# Fitting a helical minibinder to RsfS

A binder at this site on the ribosomal silencing factor RsfS from Anaplasma marginale faced a mixed surface. Greasy side chains from strands and helices lay beside histidine, glutamate and exposed backbone groups. The chemical problem was to cover the nonpolar area without stripping water from polar atoms and leaving them unpartnered.

Target sequence: MFGGFSVPGYTELKDSVVAVLDEHSASDIVVLDVAGRCQLTEHMIIASGNSSTHVKSLVEHIKKKVSKSGKVLVEGLRDGNWVVISMEGVIVHIFRPEVRSYYRLEELWSHSSRESAQCAGA

Starting binder, 70 residues: NPNLSPAFIFFALQSLKVKFKYLGKEISKRLKKAEKAVKDFKENPGSEEAYKKAEKAIQELLEELEELQQ

Predicted structure:
């Protein structure tokens, strides 16, 4: 059961979210398996939408896909520039490309294992 | 080095906001302090004082999260 970090059920949830993002043309999708290194979650998923409307649409499709899997909370939906979704074992960040550039966020995941260590913080 | 990068500070705040909400916890004072400190740093990116305040506020939230999940 313990392959190191994650509970098997959360991997399926993570994969479902990635599939939705891919199906609906999200760009620059990054998946970080951070179990055991990050208090926030076991999987982080990062993606971009090309407009605020596209970002909001991605969020709606994710919510529909995972609605039967449990509790889902969303932050930042109003303006659609940087939306964060929390579900059990998974956190999803969806932003406009200019948010990545403005905050230089690519530095966090240019190498997945290094960024996972920084995400753990504590 | 234990210092958190500016990019991580911004990223961590957004993640922490949704995570505390997901856990159904009222973390109002520390979360609000962190939001203000990160906002001040964003508006004054050259200020070492603003950076240190934002970094410390994020570290305190990460510690609180760890305690809540024990």
């Amino acid at each position: 059961m313990f392959g190191g970090f994650s509970v098997p059920g959360y991997t399926e949830l993570k994969d479902s979210v990635v599939a939705v993002l891919d199906e609906h043309s999200a760009s620059d999708i990054v998946v970080l398996d951070v179990a055991g290194r990050c208090q926030l979650t076991e999987h982080m998923i990062i993606a971009s939408g090309n407009s605020s409307t596209h970002v909001k649409s991605l969020v709606e499709h994710i919510k529909k896909k995972v609605s039967k899997s449990g509790k889902v909370l969303v932050e930042g939906l109003r303006d659609g520039n940087w939306v964060v979704i929390s579900m059990e074992g998974v956190i999803v960040h969806i932003f406009r490309p200019e948010v990545r550039s403005y905050y230089r966020l690519e530095e966090l995941w240019s190498h997945s294992s290094r960024e996972s260590a920084q995400c753990a913080g504590a | 080095n234990p210092n958190l990068s500016p990019a991580f500070i911004f990223f961590a705040l957004q993640s922490l906001k949704v995570k505390f909400k997901y856990l159904g916890k009222e973390i109002s004072k520390r979360l609000k302090k962190a939001e203000k400190a990160v906002k001040d740093f964003k508006e004054n990116p050259g200020s070492e004082e603003a950076y240190k305040k934002a970094e410390k506020a994020i570290q305190e939230l990460l510690e609180e999260l760890e305690e809540l999940q024990q």

The binder presented its first helix to the target, with support from the second and third. Each mutant was made from the best design so far, called the template, and compared with it. All structures and outcomes were computed, and none was checked by experiment.

## S15M and K17A

Binder Ser15 lay against target Leu40 and hydrogen-bonded to His93, while binder Lys17 only grazed target Glu75. The S15M/K17A form was predicted to grip the target far less tightly. No reliable bound arrangement emerged. Methionine may have crowded the site and deprived His93 of a partner, but the two changes were not separated.

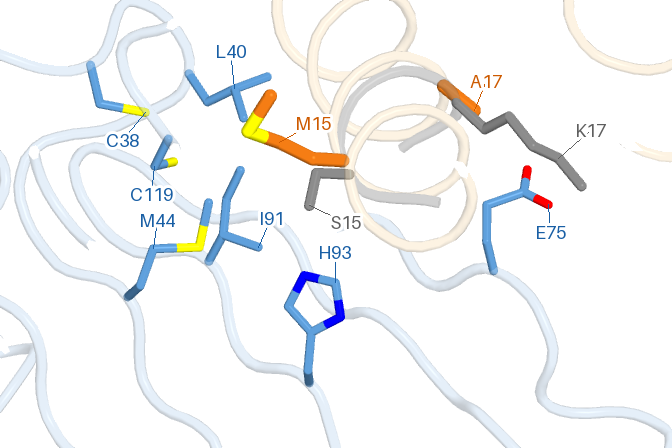
S15M and K17A laid onto the template's pose near target Leu40, Glu75 and His93, with old side chains gray, new ones orange and target residues blue. Dashes in these pictures mark polar contacts in a single prediction; the text counts only contacts that most of the models share.

## F11Y and K42I

Binder Phe11 nestled among target Met44, Ile46, His93, Leu108 and Trp109. Binder Lys42, on the second helix, touched and hydrogen-bonded to target Tyr103. Against the template, this mutant was computed to be worse. Its placement was uncertain, and either a hydroxyl in a greasy pocket or the loss of lysine's hydrogen bond could have been responsible.

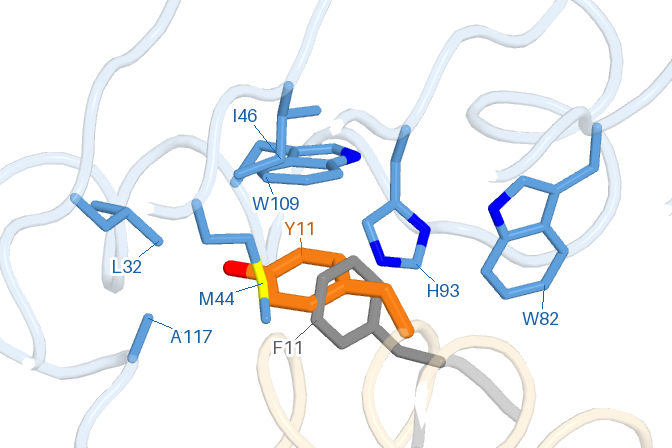
F11Y among target Met44, Ile46, His93 and Trp109.

## V18A

Binder Val18 rested on the target's strands at Leu73, Glu75, Val84 and Ser86. V18A rendered the binder less potent in predicted binding. The model could not place it convincingly. Removing valine's methyl groups probably left this patch poorly filled.

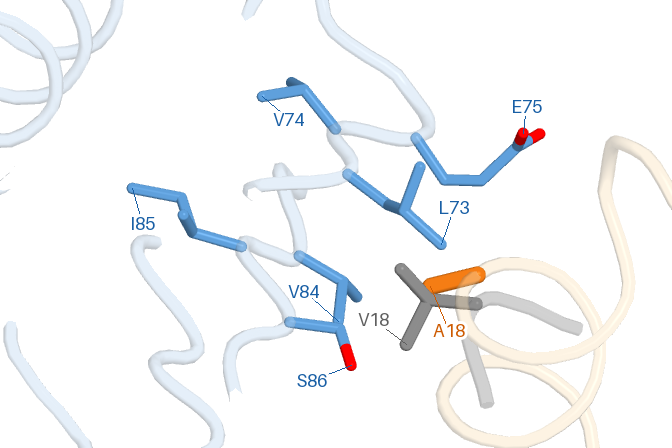
V18A beside target Leu73, Glu75, Val84 and Ser86.

## Q14Y and V18Q

Binder Gln14 leaned on target Trp82, a helical turn from Val18 and its strand patch. When Q14Y and V18Q were introduced together, modelled binding was greatly weakened. No trustworthy complex resulted. A polar amide plausibly suited target Leu73 and Val84 poorly, though the bulky tyrosine may also have interfered.

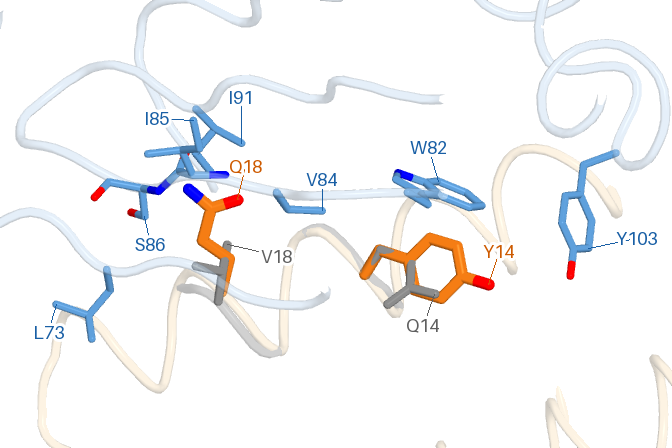
Q14Y and V18Q laid onto the template's pose near target Leu73, Trp82 and Val84.

## Y22R

Binder Tyr22 covered target Lys71, Ser86 and Met87. It hydrogen-bonded to the backbone of target Glu88 and, through its own backbone, to Lys71. Here Y22R lowered predicted binding. Arginine touched only target Leu73, suggesting that a flexible, charged chain could not replace a broad ring tipped with a hydroxyl.

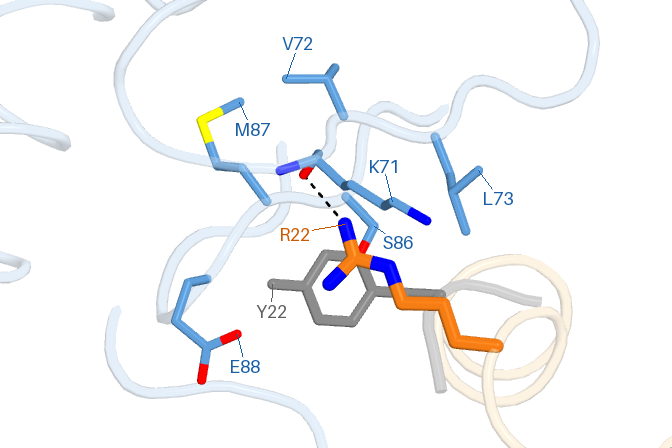
Y22R near target Lys71, Leu73, Ser86, Met87 and Glu88.

## L62F

Binder Leu62, on the third helix, just brushed target Gln39. Under L62F, interaction with the target was predicted to be strongly favoured. Phenylalanine settled against target Gln39, Leu40 and Cys119, its larger ring apparently covering surface that leucine could not reach.

The first helix gained contacts too: Phe11 reached target Ala120, Val18 met target Val74, and Lys21 hydrogen-bonded to the Val74 backbone. This mutant became the template.

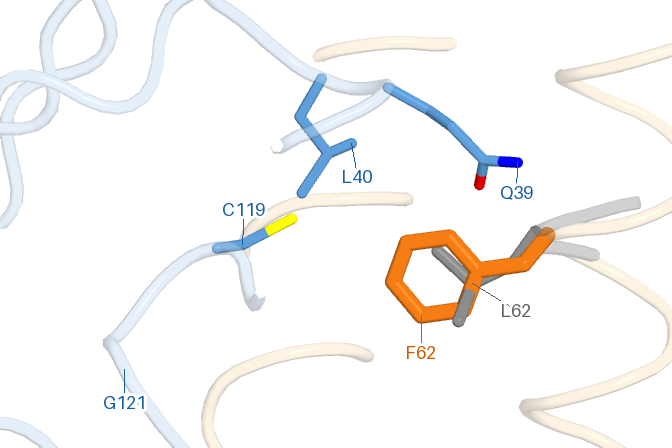
L62F beside target Gln39, Leu40 and Cys119.

## Y22F and L65R

In this template, binder Tyr22 lay over target Lys71, Leu73, Ser86 and Met87, and binder Leu65 over target Gln39 and Leu40. The Y22F/L65R form was expected to hold the target much more loosely. Its position could not be established. Placing a charge against Leu40 seemed costly, but the missing tyrosine hydroxyl could also have mattered.

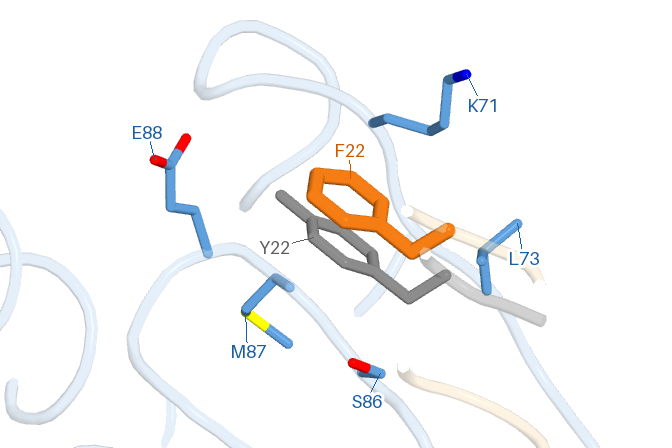
Y22F near target Lys71, Leu73, Ser86, Met87 and Glu88.

## F11W and L16P

Binder Phe11 touched target Met44, His93, Leu108, Trp109 and Ala120, and binder Leu16 touched target Leu40. This mutant came out far worse than the template in the prediction, with no dependable bound structure. Tryptophan may have overfilled the pocket, while proline, lacking a backbone NH, may have disrupted the first helix.

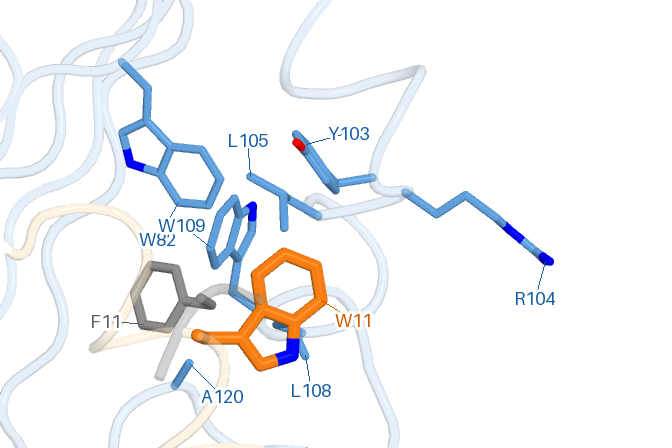
F11W laid onto the template's pose near target Leu105, Leu108, Trp109 and Ala120.

## A7S

Binder Ala7, early in the first helix, sat against target Leu108. A7S left the binder about as potent as before in modelled binding. Serine kept that contact and hydrogen-bonded to the backbone of target Tyr103 and Arg104. Those bonds perhaps only repaid the cost of taking the hydroxyl out of water. The template stayed as it was.

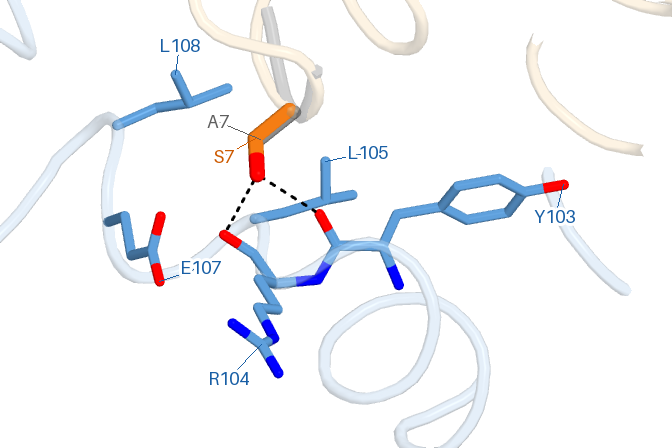
A7S near target Tyr103, Arg104 and Leu108.

## K52E

Binder Lys52, on the third helix, had no lasting contact with the target. When K52E was introduced, predicted binding was essentially unchanged. Glutamate found no partner either, so the charge reversal was probably too remote to matter. It was not retained.

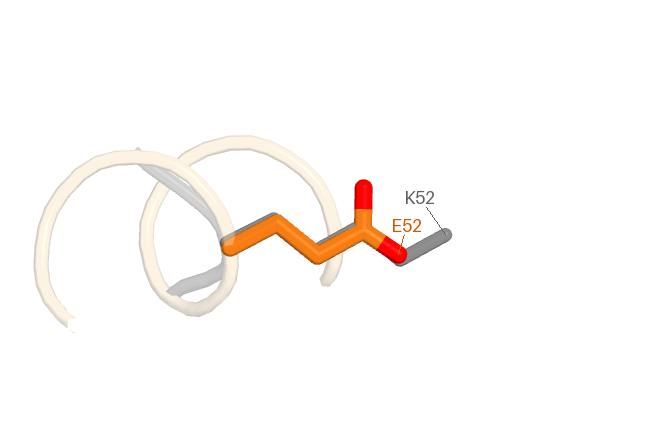
K52E, with no target residue close enough to be drawn.

## F11I and Q14P

Binder Phe11 filled its pocket beside target Trp109, and Gln14 lay on target Trp82. Here F11I with Q14P sharply lowered computed binding. Isoleucine touched target Ile46, His93 and Leu108 but missed Met44, Trp109 and Ala120, while proline met Trp82 and Val84. Binder Ala7 and Phe8 gained contacts, but Lys21 and Gln69 lost hydrogen bonds to the target backbone. Poorer pocket filling and a strained helix were both plausible causes.

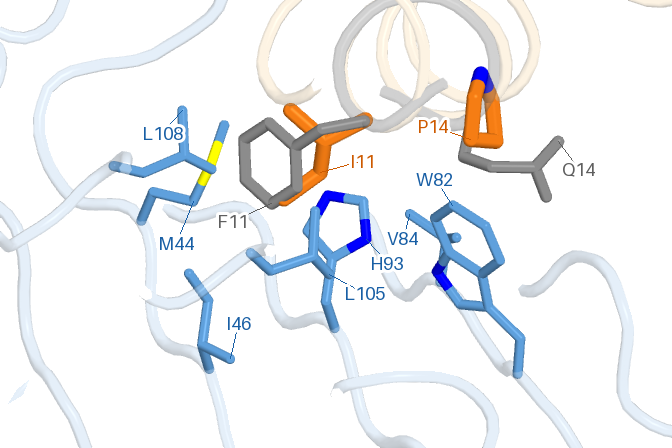
F11I and Q14P near target Ile46, Trp82, Val84, His93 and Leu108.

## S5V

Binder Ser5, in the loop before the first helix, scarcely reached target Leu108. Under S5V, the modelled interaction was heavily disfavoured. Valine made no stable contact, and the binder's Phe11, Ser15 and Val18 lost touch with target Ala120, Leu40 and Val74, respectively. Serine's faint contact did not explain so large an effect. Serine often caps the start of a helix, and may have steadied this one.

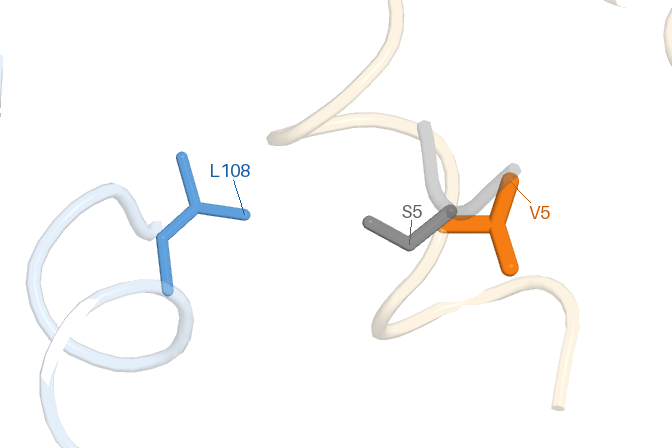
S5V near target Leu108.

## A7W

Binder Ala7 placed only a methyl group against target Leu108. The A7W form was predicted to grip the target far less tightly, and no credible complex was obtained. Since alanine and serine both fitted, the likely trouble was too little room for an indole ring.

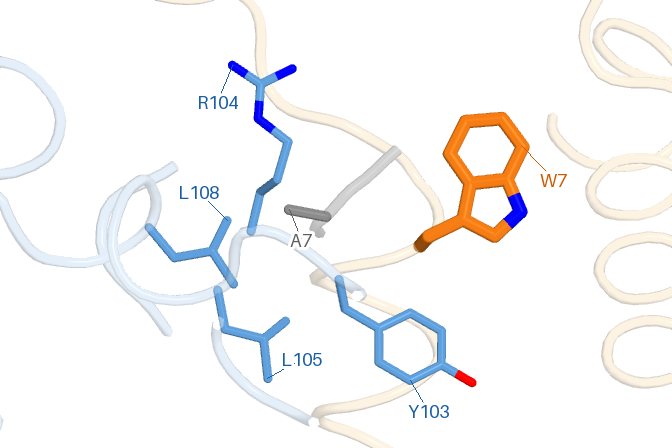
A7W laid onto the template's pose near target Tyr103, Arg104, Leu105 and Leu108.

## F11I

This mutant changed only binder Phe11, whose ring spanned target Met44, His93, Leu108, Trp109 and Ala120. Relative to the template, F11I was computed to be far worse. Isoleucine touched target Met44, Ile46, His93 and Leu108 but fell short of Trp109 and Ala120, and the binder's contacts with target Val74 and Phe62's contact with Gln39 disappeared. F11I therefore did great harm even without Q14P, probably because a branched chain could not fill the space of a flat ring.

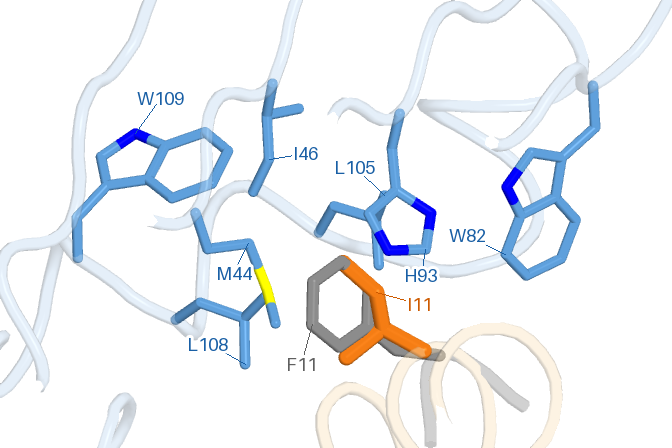
F11I among target Met44, Ile46, His93, Leu108 and Trp109.

## A7S and I27D

Binder Ala7 touched target Leu108, whereas binder Ile27, in a loop, had no persistent target contact. Together, A7S and I27D made the binder more potent in predicted binding. Serine again hydrogen-bonded to the backbone of target Tyr103 and Arg104, and aspartate stayed clear of the target. Binder Phe11 gained target Ile46, while Phe62 lost Gln39.

Because A7S alone had been neutral, the gain seemed to need I27D, by itself or with serine, although the contacts did not show why. Both changes entered the template.

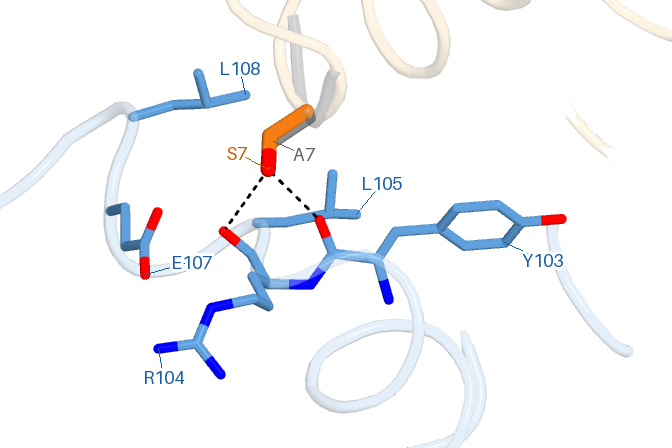
A7S near target Tyr103, Arg104 and Leu108.

## S5E and F11L

Binder Ser5 skimmed target Leu108, and Phe11 contacted target Met44, Ile46, His93, Leu108 and Trp109. When S5E and F11L were introduced, predicted binding was severely weakened. Glutamate still only skimmed Leu108, and leucine touched just His93, Phe95 and Leu108. The binder shifted, pulling its Lys21 away from target Leu73 and Val74. Both positions had already proved sensitive, so either change could have contributed.

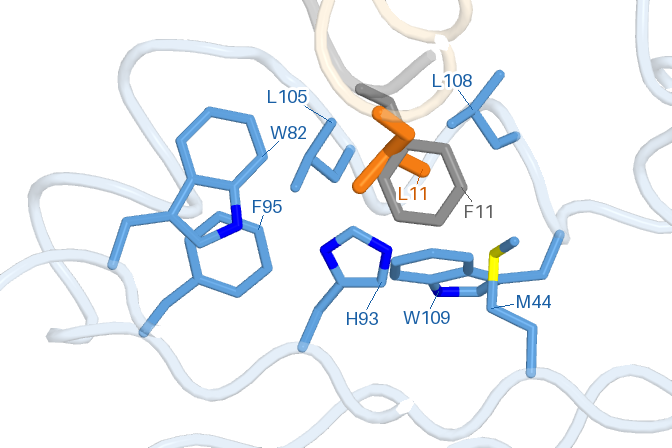
F11L near target Met44, His93, Phe95, Leu108 and Trp109.

## K21Y

Binder Lys21 lay along target Leu73 and Glu75, formed a salt bridge with Glu75 and hydrogen-bonded to the Val74 backbone. Here K21Y lowered modelled binding greatly. The mutant had no well-defined placement. Tyrosine lacked the positive charge and flexible reach that probably let lysine serve both polar partners.

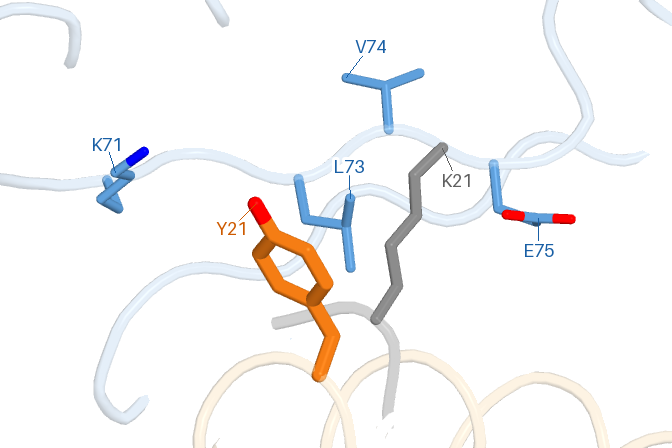
K21Y beside target Leu73, Val74 and Glu75.

## F11M

Binder Phe11 occupied the pocket lined by target Met44, Ile46, His93, Leu108 and Trp109. Under F11M, interaction was predicted to be strongly disfavoured. Methionine touched target Met44, Leu105, Leu108 and Trp109 but left Ile46 and His93. The salt bridge to target Glu75 passed from binder Lys21 to Lys17. As with isoleucine, a greasy side chain apparently was not enough without the ring's shape.

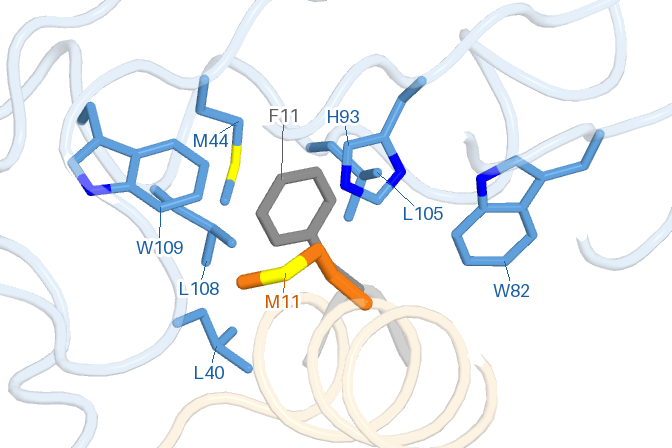
F11M among target Met44, His93, Leu105, Leu108 and Trp109.

## The resulting design

The best design overall carried A7S, I27D and L62F. It was predicted to bind far better than the starting binder, with a confidently modelled interface.

Final binder: NPNLSPSFIFFALQSLKVKFKYLGKEDSKRLKKAEKAVKDFKENPGSEEAYKKAEKAIQELFEELEELQQ

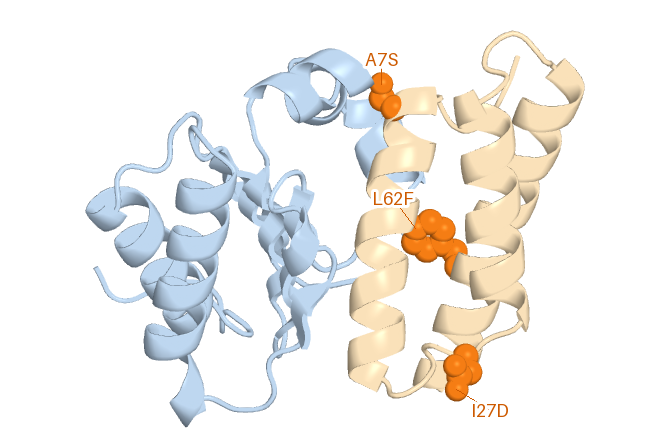
The final complex, with the target pale blue, the binder pale orange and the side chains that differ from the start as orange spheres.

## What the target asked of a binder

The predictions favoured phenylalanine at binder position 11, in the pocket around target His93 and Trp109, and at position 62, against target Leu40 and Cys119. Along the target's strands, they favoured a compact nonpolar valine at binder position 18, lysine at 21 facing target Glu75, and tyrosine at 22. Position 7 needed a small side chain, and serine there was accompanied by a gain only when paired with aspartate at 27. Serine was the preferred residue at 5, despite its minimal contact.

Binder Gln14, Ser15, Leu16, Lys42 and Leu65 also contacted the target and seemed worth keeping, though none was changed alone. The predictions argued against bulk at 7, aliphatic replacements at 11, trimming 18, removing the charge at 21 and arginine at 22. With less certainty, they also discouraged proline within the first helix.